Q: The target is a HEAT repeat domain-containing protein from Nocardiopsis: MFEMFGRPQRADLIVLRDIDPALEALREALNDADPEERPGLRRALAILEEAAGAEDPRLRWTRQVLADAGIDPREKEGHAVKAVRQALPGLTLKQAVDLVKQAQEER

The starting nanobody, numbered sequentially along its chain, is: QVQLQESGGGLVQPGGSLRLSCAASGSIFDGDTVGWYRQAPGKQREPVAISIDADDTDYAEPVKGRFTISRDNAQNKVYLQMNSLKPEDTAVYYCWLRDSRIKERSWGQGTQVTVSS

Predicted complex (target, then binder):
Amino acid sequence: MFEMFGRPQRADLIVLRDIDPALEALREALNDADPEERPGLRRALAILEEAAGAEDPRLRWTRQVLADAGIDPREKEGHAVKAVRQALPGLTLKQAVDLVKQAQEER
Amino acid sequence: QVQLQESGGGLVQPGGSLRLSCAASGSIFDGDTVGWYRQAPGKQREPVAISIDADDTDYAEPVKGRFTISRDNAQNKVYLQMNSLKPEDTAVYYCWLRDSRIKERSWGQGTQVTVSS
């Protein structure tokens, strides 16, 4: 019995926009649509694109991690970086610091 | 505001070592995050090492195992021991402090580290 190669030791931020596969599916449907279907599909796509642009999912995830840990990133920046890296161990120091810095801003 | 001044930079051959020091003009408190950033020519400033508190530190992946951050809050100093230096470590190194009380960042003026054969 042979071991598989080891798992990746580094991962990108996992907080994905679940809406992206739905957007791709709608674009594909629009490409194949009958003329009568296109106006409705275009409207659906516009609604979904507006919802997808409301907030950066990475920032939403970061704020949720910090809120769950009870950490104010403006007050405890180092602990915030640690908490974010513990929540997703594949994050580099730069990635975690950048996410925490964005979470320190009101927008 | 707290002022920061770095020292200890210079020219060193690959494989060499340097020890950077950062003197703060005021107190460093437990809630403050302190650390080192670097900026290579044409690149964005990036974190190198942070000291979360007396027992916790974190490092950028390229420097882990080679660099060691330490701090002396009683003397208002932060240190970076850099071993096994490589040409890609060439950058201006900045000491950095996030003051938790006023929620502002303080940066030093930087010290040049050049690793060249």
């Amino acid at each position: 019995m042979f071991e598989m190669f080891g798992r990746p030791q580094r991962a990108d931020l996992i907080v994905l926009r679940d809406i992206d596969p739905a957007l791709e599916a709608l674009r594909e449907a629009l490409n194949d649509a009958d003329p009568e279907e296109r106006p409705g599909l275009r409207r659906a796509l516009a609604i979904l694109e507006e919802a997808a642009g409301a907030e950066d999912p990475r920032l939403r995830w970061t704020r949720q991690v910090l809120a769950d840990a009870g950490i104010d990133p403006r007050e405890k920046e180092g602990h915030a970086v640690k908490a974010v890296r513990q929540a997703l161990p594949g994050l580099t120091l730069k990635q975690a610091v950048d996410l925490v810095k964005q979470a320190q801003e009101e927008r | 505001q707290v002022q920061l001044q770095e020292s200890g930079g210079g020219l060193v051959q690959p494989g060499g070592s340097l020890r950077l020091s950062c003197a703060a003009s005021g107190s460093i408190f437990d809630g403050d995050t302190v650390g080192w950033y670097r900026q290579a020519p044409g690149k964005q400033r990036e974190p190198v090492a942070i000291s979360i508190d007396a027992d916790d530190t974190d490092y950028a992946e390229p420097v882990k195992g080679r660099f060691t951050i330490s701090r002396d809050n009683a003397q208002n100093k932060v240190y970076l021991q850099m071993n096994s230096l490589k040409p890609e470590d060439t950058a201006v190194y900045y000491c950095w402090l996030r003051d938790s009380r006023i929620k502002e960042r303080s940066w030093g003026q930087g010290t040049q580290v050049t690793v060249s054969s």

All structures and binding effects here come from computation rather than measurement.

How does the binder mutation R105K affect predicted binding strength?

A: It decreases. Lysine keeps the salt bridge to target E77 but sits near the like charge of target K101. Binder T33, I50 and W96 also lose contacts, so the cost may extend beyond the mutated site.

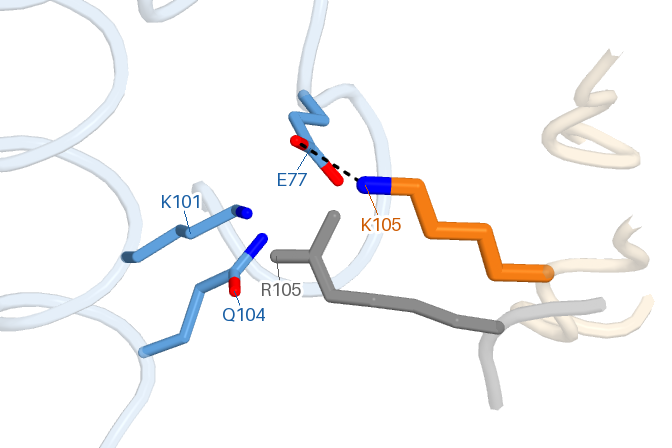
R105K near target E77, K101 and Q104, with the old side chain gray, the new one orange and target residues blue. Dashes in these pictures mark polar contacts in a single prediction; the text follows the consensus of the predictions, so the two can differ.

Q: Is R98W predicted to improve on the best design so far?

A: Yes, and it is carried forward. Arginine forms a salt bridge with target E77. Tryptophan gives that up but still rests against E77, adds packing with target R74 and Q104, and hydrogen-bonds to the R74 backbone. A broad ring with a hydrogen-bond donor seems to suit this patch.

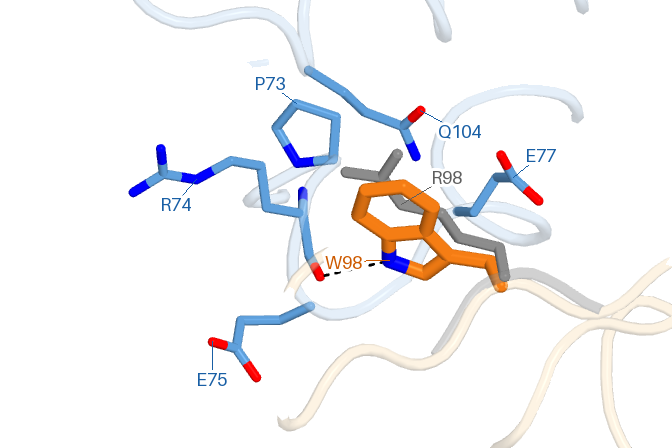
R98W with target R74, E77 and Q104, the old binder laid onto the new pose.

Q: Is D56K expected to help or harm the complex?

A: It harms it. Aspartate forms a salt bridge with target K82, whereas lysine only grazes that residue. Reversing the charge probably removes a useful attraction.

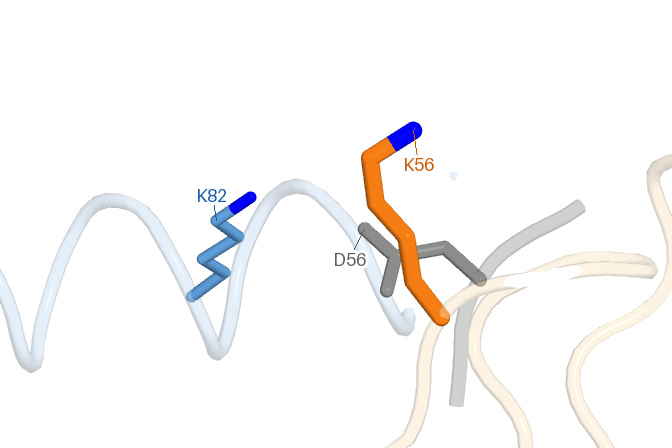
D56K beside target K82.

Q: What do I50S, I52Y and D58Y together do to modelled binding strength?

A: It falls sharply. The original isoleucines cover target G78, H79, V81 and K82, while the aspartate pairs with target R85. The variant cannot be placed reliably on the target, so its contacts are unknown, and no single mutation can be blamed.

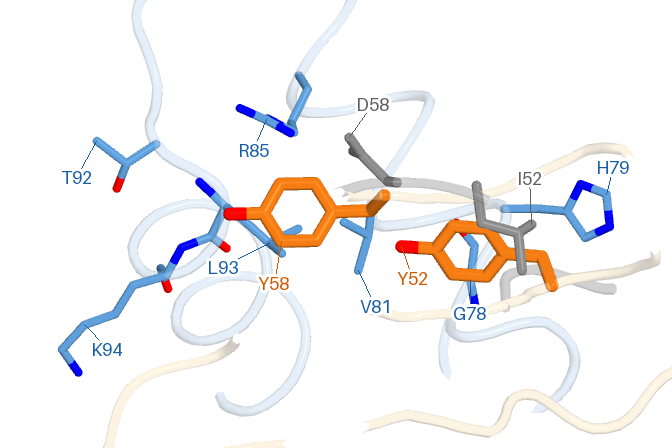
I52Y and D58Y near target G78, H79, R85 and L93, the variant laid onto the earlier design's pose.

Q: Does K103Y make a better design in the predictions?

A: No, a roughly equal one, so lysine stays. Both side chains lie against target R74, and tyrosine replaces a salt bridge to target E75 with a hydrogen bond. A positive charge appears dispensable here.

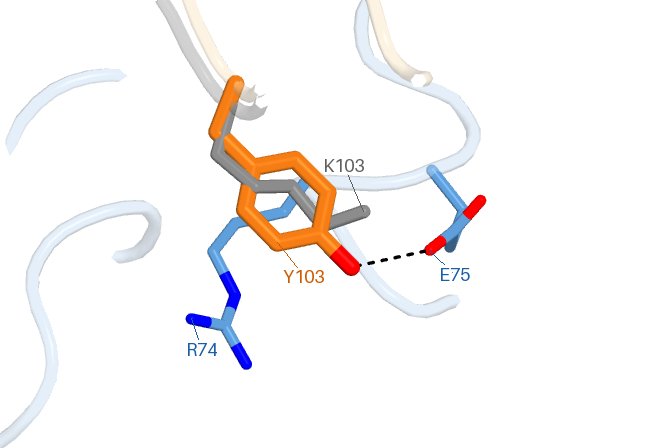
K103Y with target R74 and E75.

Q: Is D53Y harmful or helpful to the modelled complex?

A: Very harmful. Aspartate touches and hydrogen-bonds to target H79, while tyrosine finds no lasting contact. The short polar side chain probably fits beside the histidine in a way the bulky ring cannot.

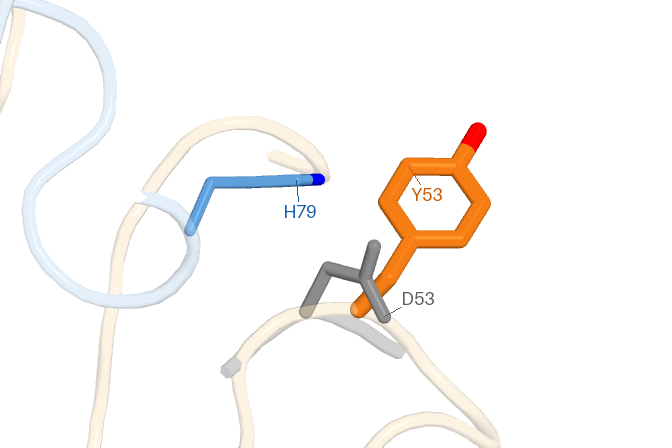
D53Y beside target H79.

Q: How does computed binding strength respond to D58Q?

A: It decreases. Aspartate lies against target R85 and L93 and forms a salt bridge with the arginine. Glutamine offers R85 a neutral hydrogen bond and shifts its packing to target K82, which suggests that the charge pair matters.

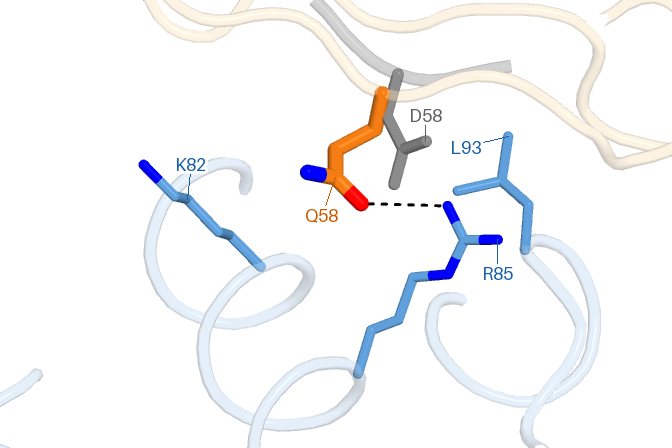
D58Q with target K82, R85 and L93.

Q: Is D58S a predicted improvement on the best design so far?

A: No, a large step backward. Serine also hydrogen-bonds to target R85, but has neither the salt bridge nor any packing. That lack of packing may be why it fares worse than glutamine.

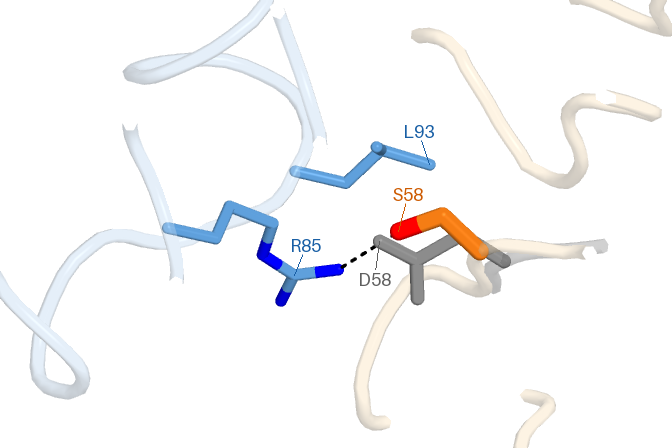
D58S with target R85 and L93.

Q: Would I52R be expected to help or hurt?

A: It hurts badly. Arginine keeps the isoleucine's contacts with target G78, H79 and K82, and even adds a hydrogen bond to the G78 backbone. However, it brings a positive charge close to K82, and repulsion likely outweighs the new bond.

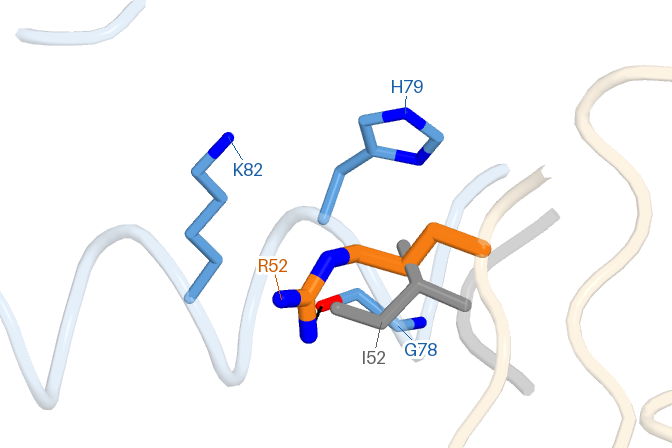
I52R with target G78, H79 and K82.

Q: What is the predicted effect of Y59W plus W98F on binding strength?

A: It drops steeply. Binder position 59 goes from brushing target R85 and L93 to bonding with R85 through its own backbone. Phenylalanine at 98 still meets target R74 and E77, but loses target Q104 and, lacking a ring NH, the hydrogen bond to R74. Binder S100 and K103 also lose contacts with target E75. W98F is a plausible cause, though the pair does not isolate it.

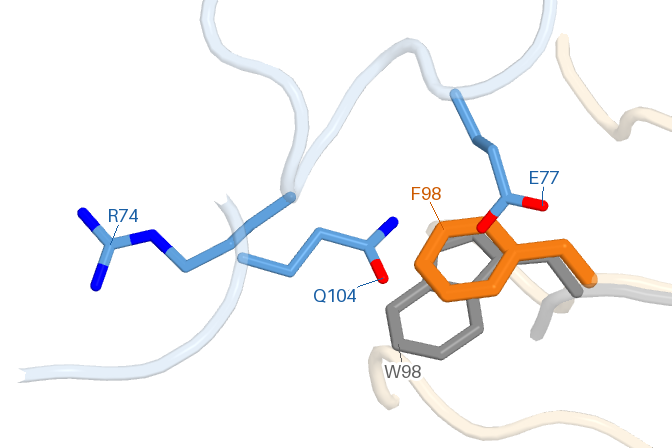
W98F with target R74, E77 and Q104, the old binder laid onto the new pose.

Q: Do the predictions favor a design with D53P, S100G and R105Y?

A: No, it is far worse. Beforehand, binder D53 meets target H79, S100 meets target E75, and R105 reaches target E77, K101 and Q104. Afterward no trustworthy binding arrangement emerges, so contacts cannot show which mutation is responsible.

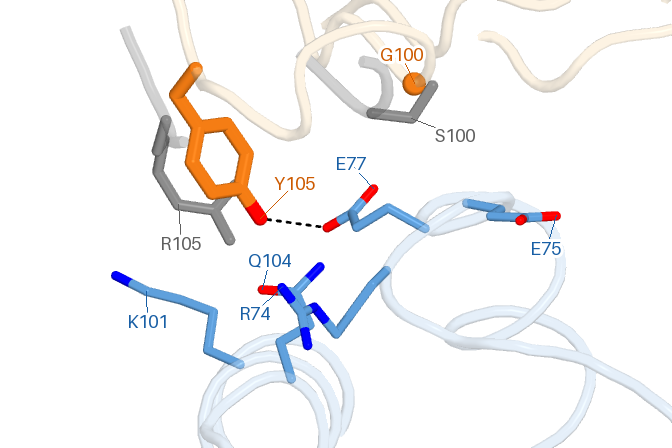
R105Y and S100G with target E75, E77, K101 and Q104.

Q: Are I50L, I52M and R105Y together helpful or harmful to the computed complex?

A: Harmful. Leucine keeps target V81 and adds target L93, and methionine touches the same residues as the isoleucine it replaces. Tyrosine retains target K101 and Q104 but trades the salt bridge with target E77 for a hydrogen bond. That trade could contribute, but such similar contacts leave the loss largely unexplained.

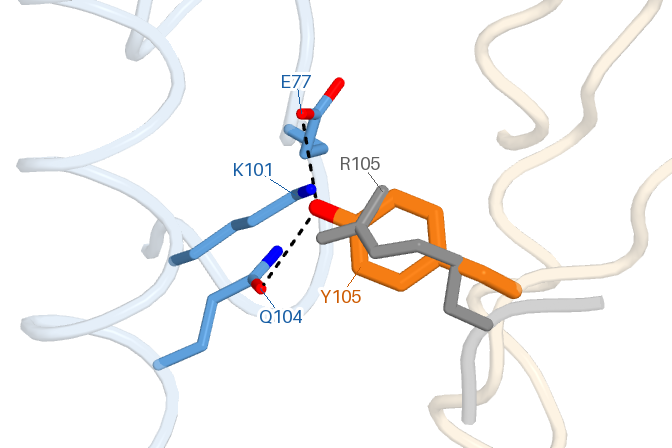
R105Y with target E77, K101 and Q104.

Q: What happens to predicted binding strength with D32E, W96Y and K103R?

A: It increases, and all three join R98W in the best design so far. Tyrosine at 96 keeps the packing against target E77 and adds a hydrogen bond to it. Neither acid at 32 holds a stable contact, and arginine at 103 loses the salt bridge to target E75 while lying near the like charge of target R74. The new hydrogen bond may explain the gain, but its effect is not isolated.

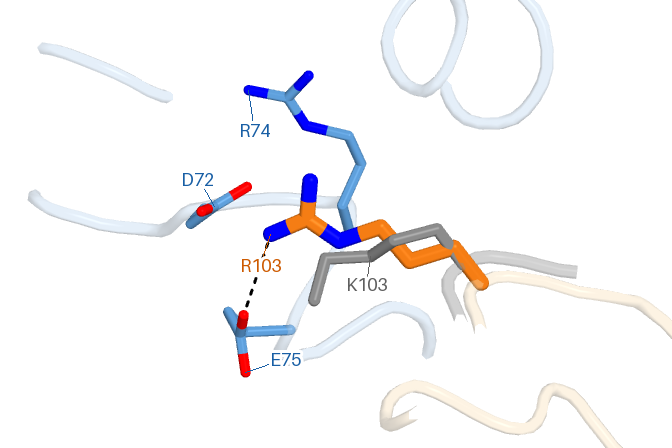
K103R with target D72, R74 and E75.

Q: On this new background, is D53Y expected to be an improvement?

A: No, a step backward. The aspartate's hydrogen bond to target H79 gives way to a glancing touch, and binder D58 loses its packing with target L93. Again the ring seems a poor fit.

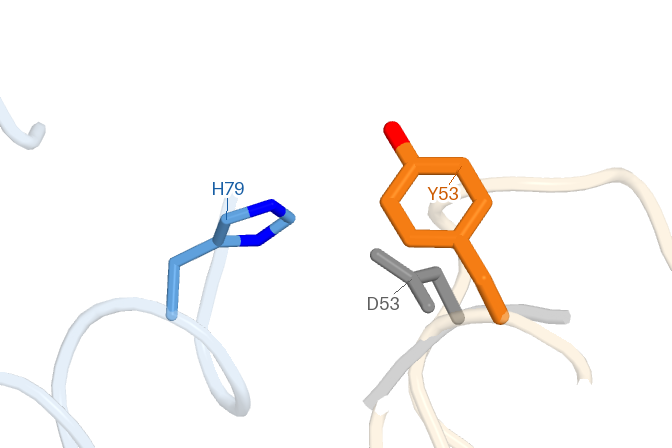
D53Y near target H79.

Q: Does I102T help or harm the modelled complex?

A: Neither, it is roughly neutral, and isoleucine stays. Neither side chain consistently touches the target, which probably explains the indifference.

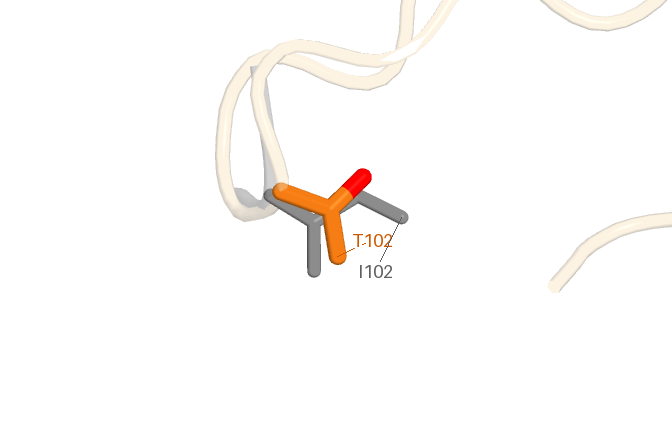
I102T, with no target residue close enough to be drawn.

Q: How do G31P and R103K change computed binding strength?

A: It increases, and both are kept. Lysine at 103 still lies against target R74 and restores the salt bridge to target E75. Proline loses the glycine's faint touch on E75, but neighboring binder E32 now packs against target K76 and hydrogen-bonds to the backbone of target E77 and G78. Proline may stiffen the loop in a useful shape, although the two mutations' effects cannot be separated.

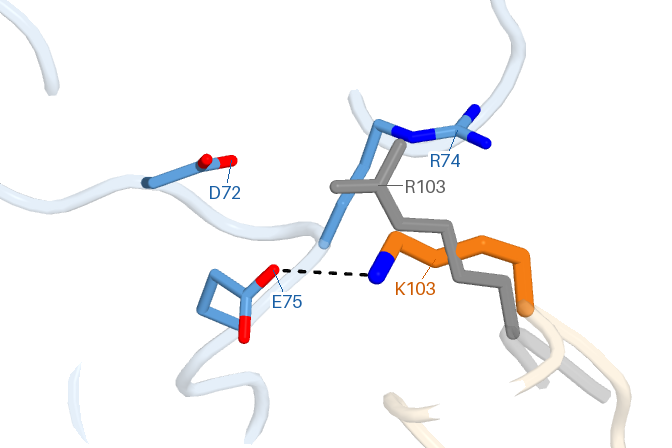
R103K with target D72, R74 and E75.

Q: Which design is best overall?

A: The one carrying G31P, D32E, W96Y and R98W, with position 103 back to its original lysine. It is predicted to be far better than the start, with a confidently modelled interface.

Its sequence is: QVQLQESGGGLVQPGGSLRLSCAASGSIFDPETVGWYRQAPGKQREPVAISIDADDTDYAEPVKGRFTISRDNAQNKVYLQMNSLKPEDTAVYYCYLWDSRIKERSWGQGTQVTVSS

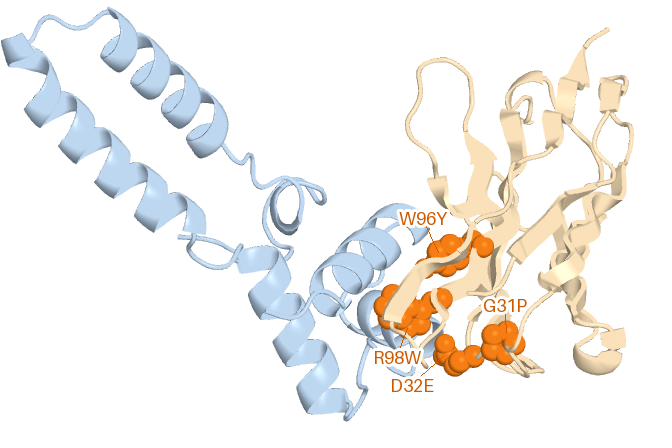
The whole final complex, with the target pale blue, the binder pale orange and side chains that differ from the start as orange spheres.

Q: What does this target want from a binder?

A: The predictions favor acids facing its basic residues: binder D56 opposite target K82, and binder D58 and E61 opposite target R85. Nearby they favor nonpolar packing, with binder I50 on target V81, I52 over target G78, H79 and K82, and P47 on target L93, K94 and V97. E61 and P47 are never varied, so their roles rest on contacts alone.

Around target R74 and E77, they favor aromatic side chains that can donate hydrogen bonds, clearly binder W98 and possibly Y96. Binder E32, beside P31, engages the target from K76 to H79. Binder position 105 does better with arginine than lysine, while 102 tolerates threonine and 103 tyrosine.

They disfavor positive charges at binder positions 52 and 56 near target K82, neutral replacements for binder D58, and tyrosine in place of binder D53. An added hydrogen bond does not appear to make up for a misplaced charge.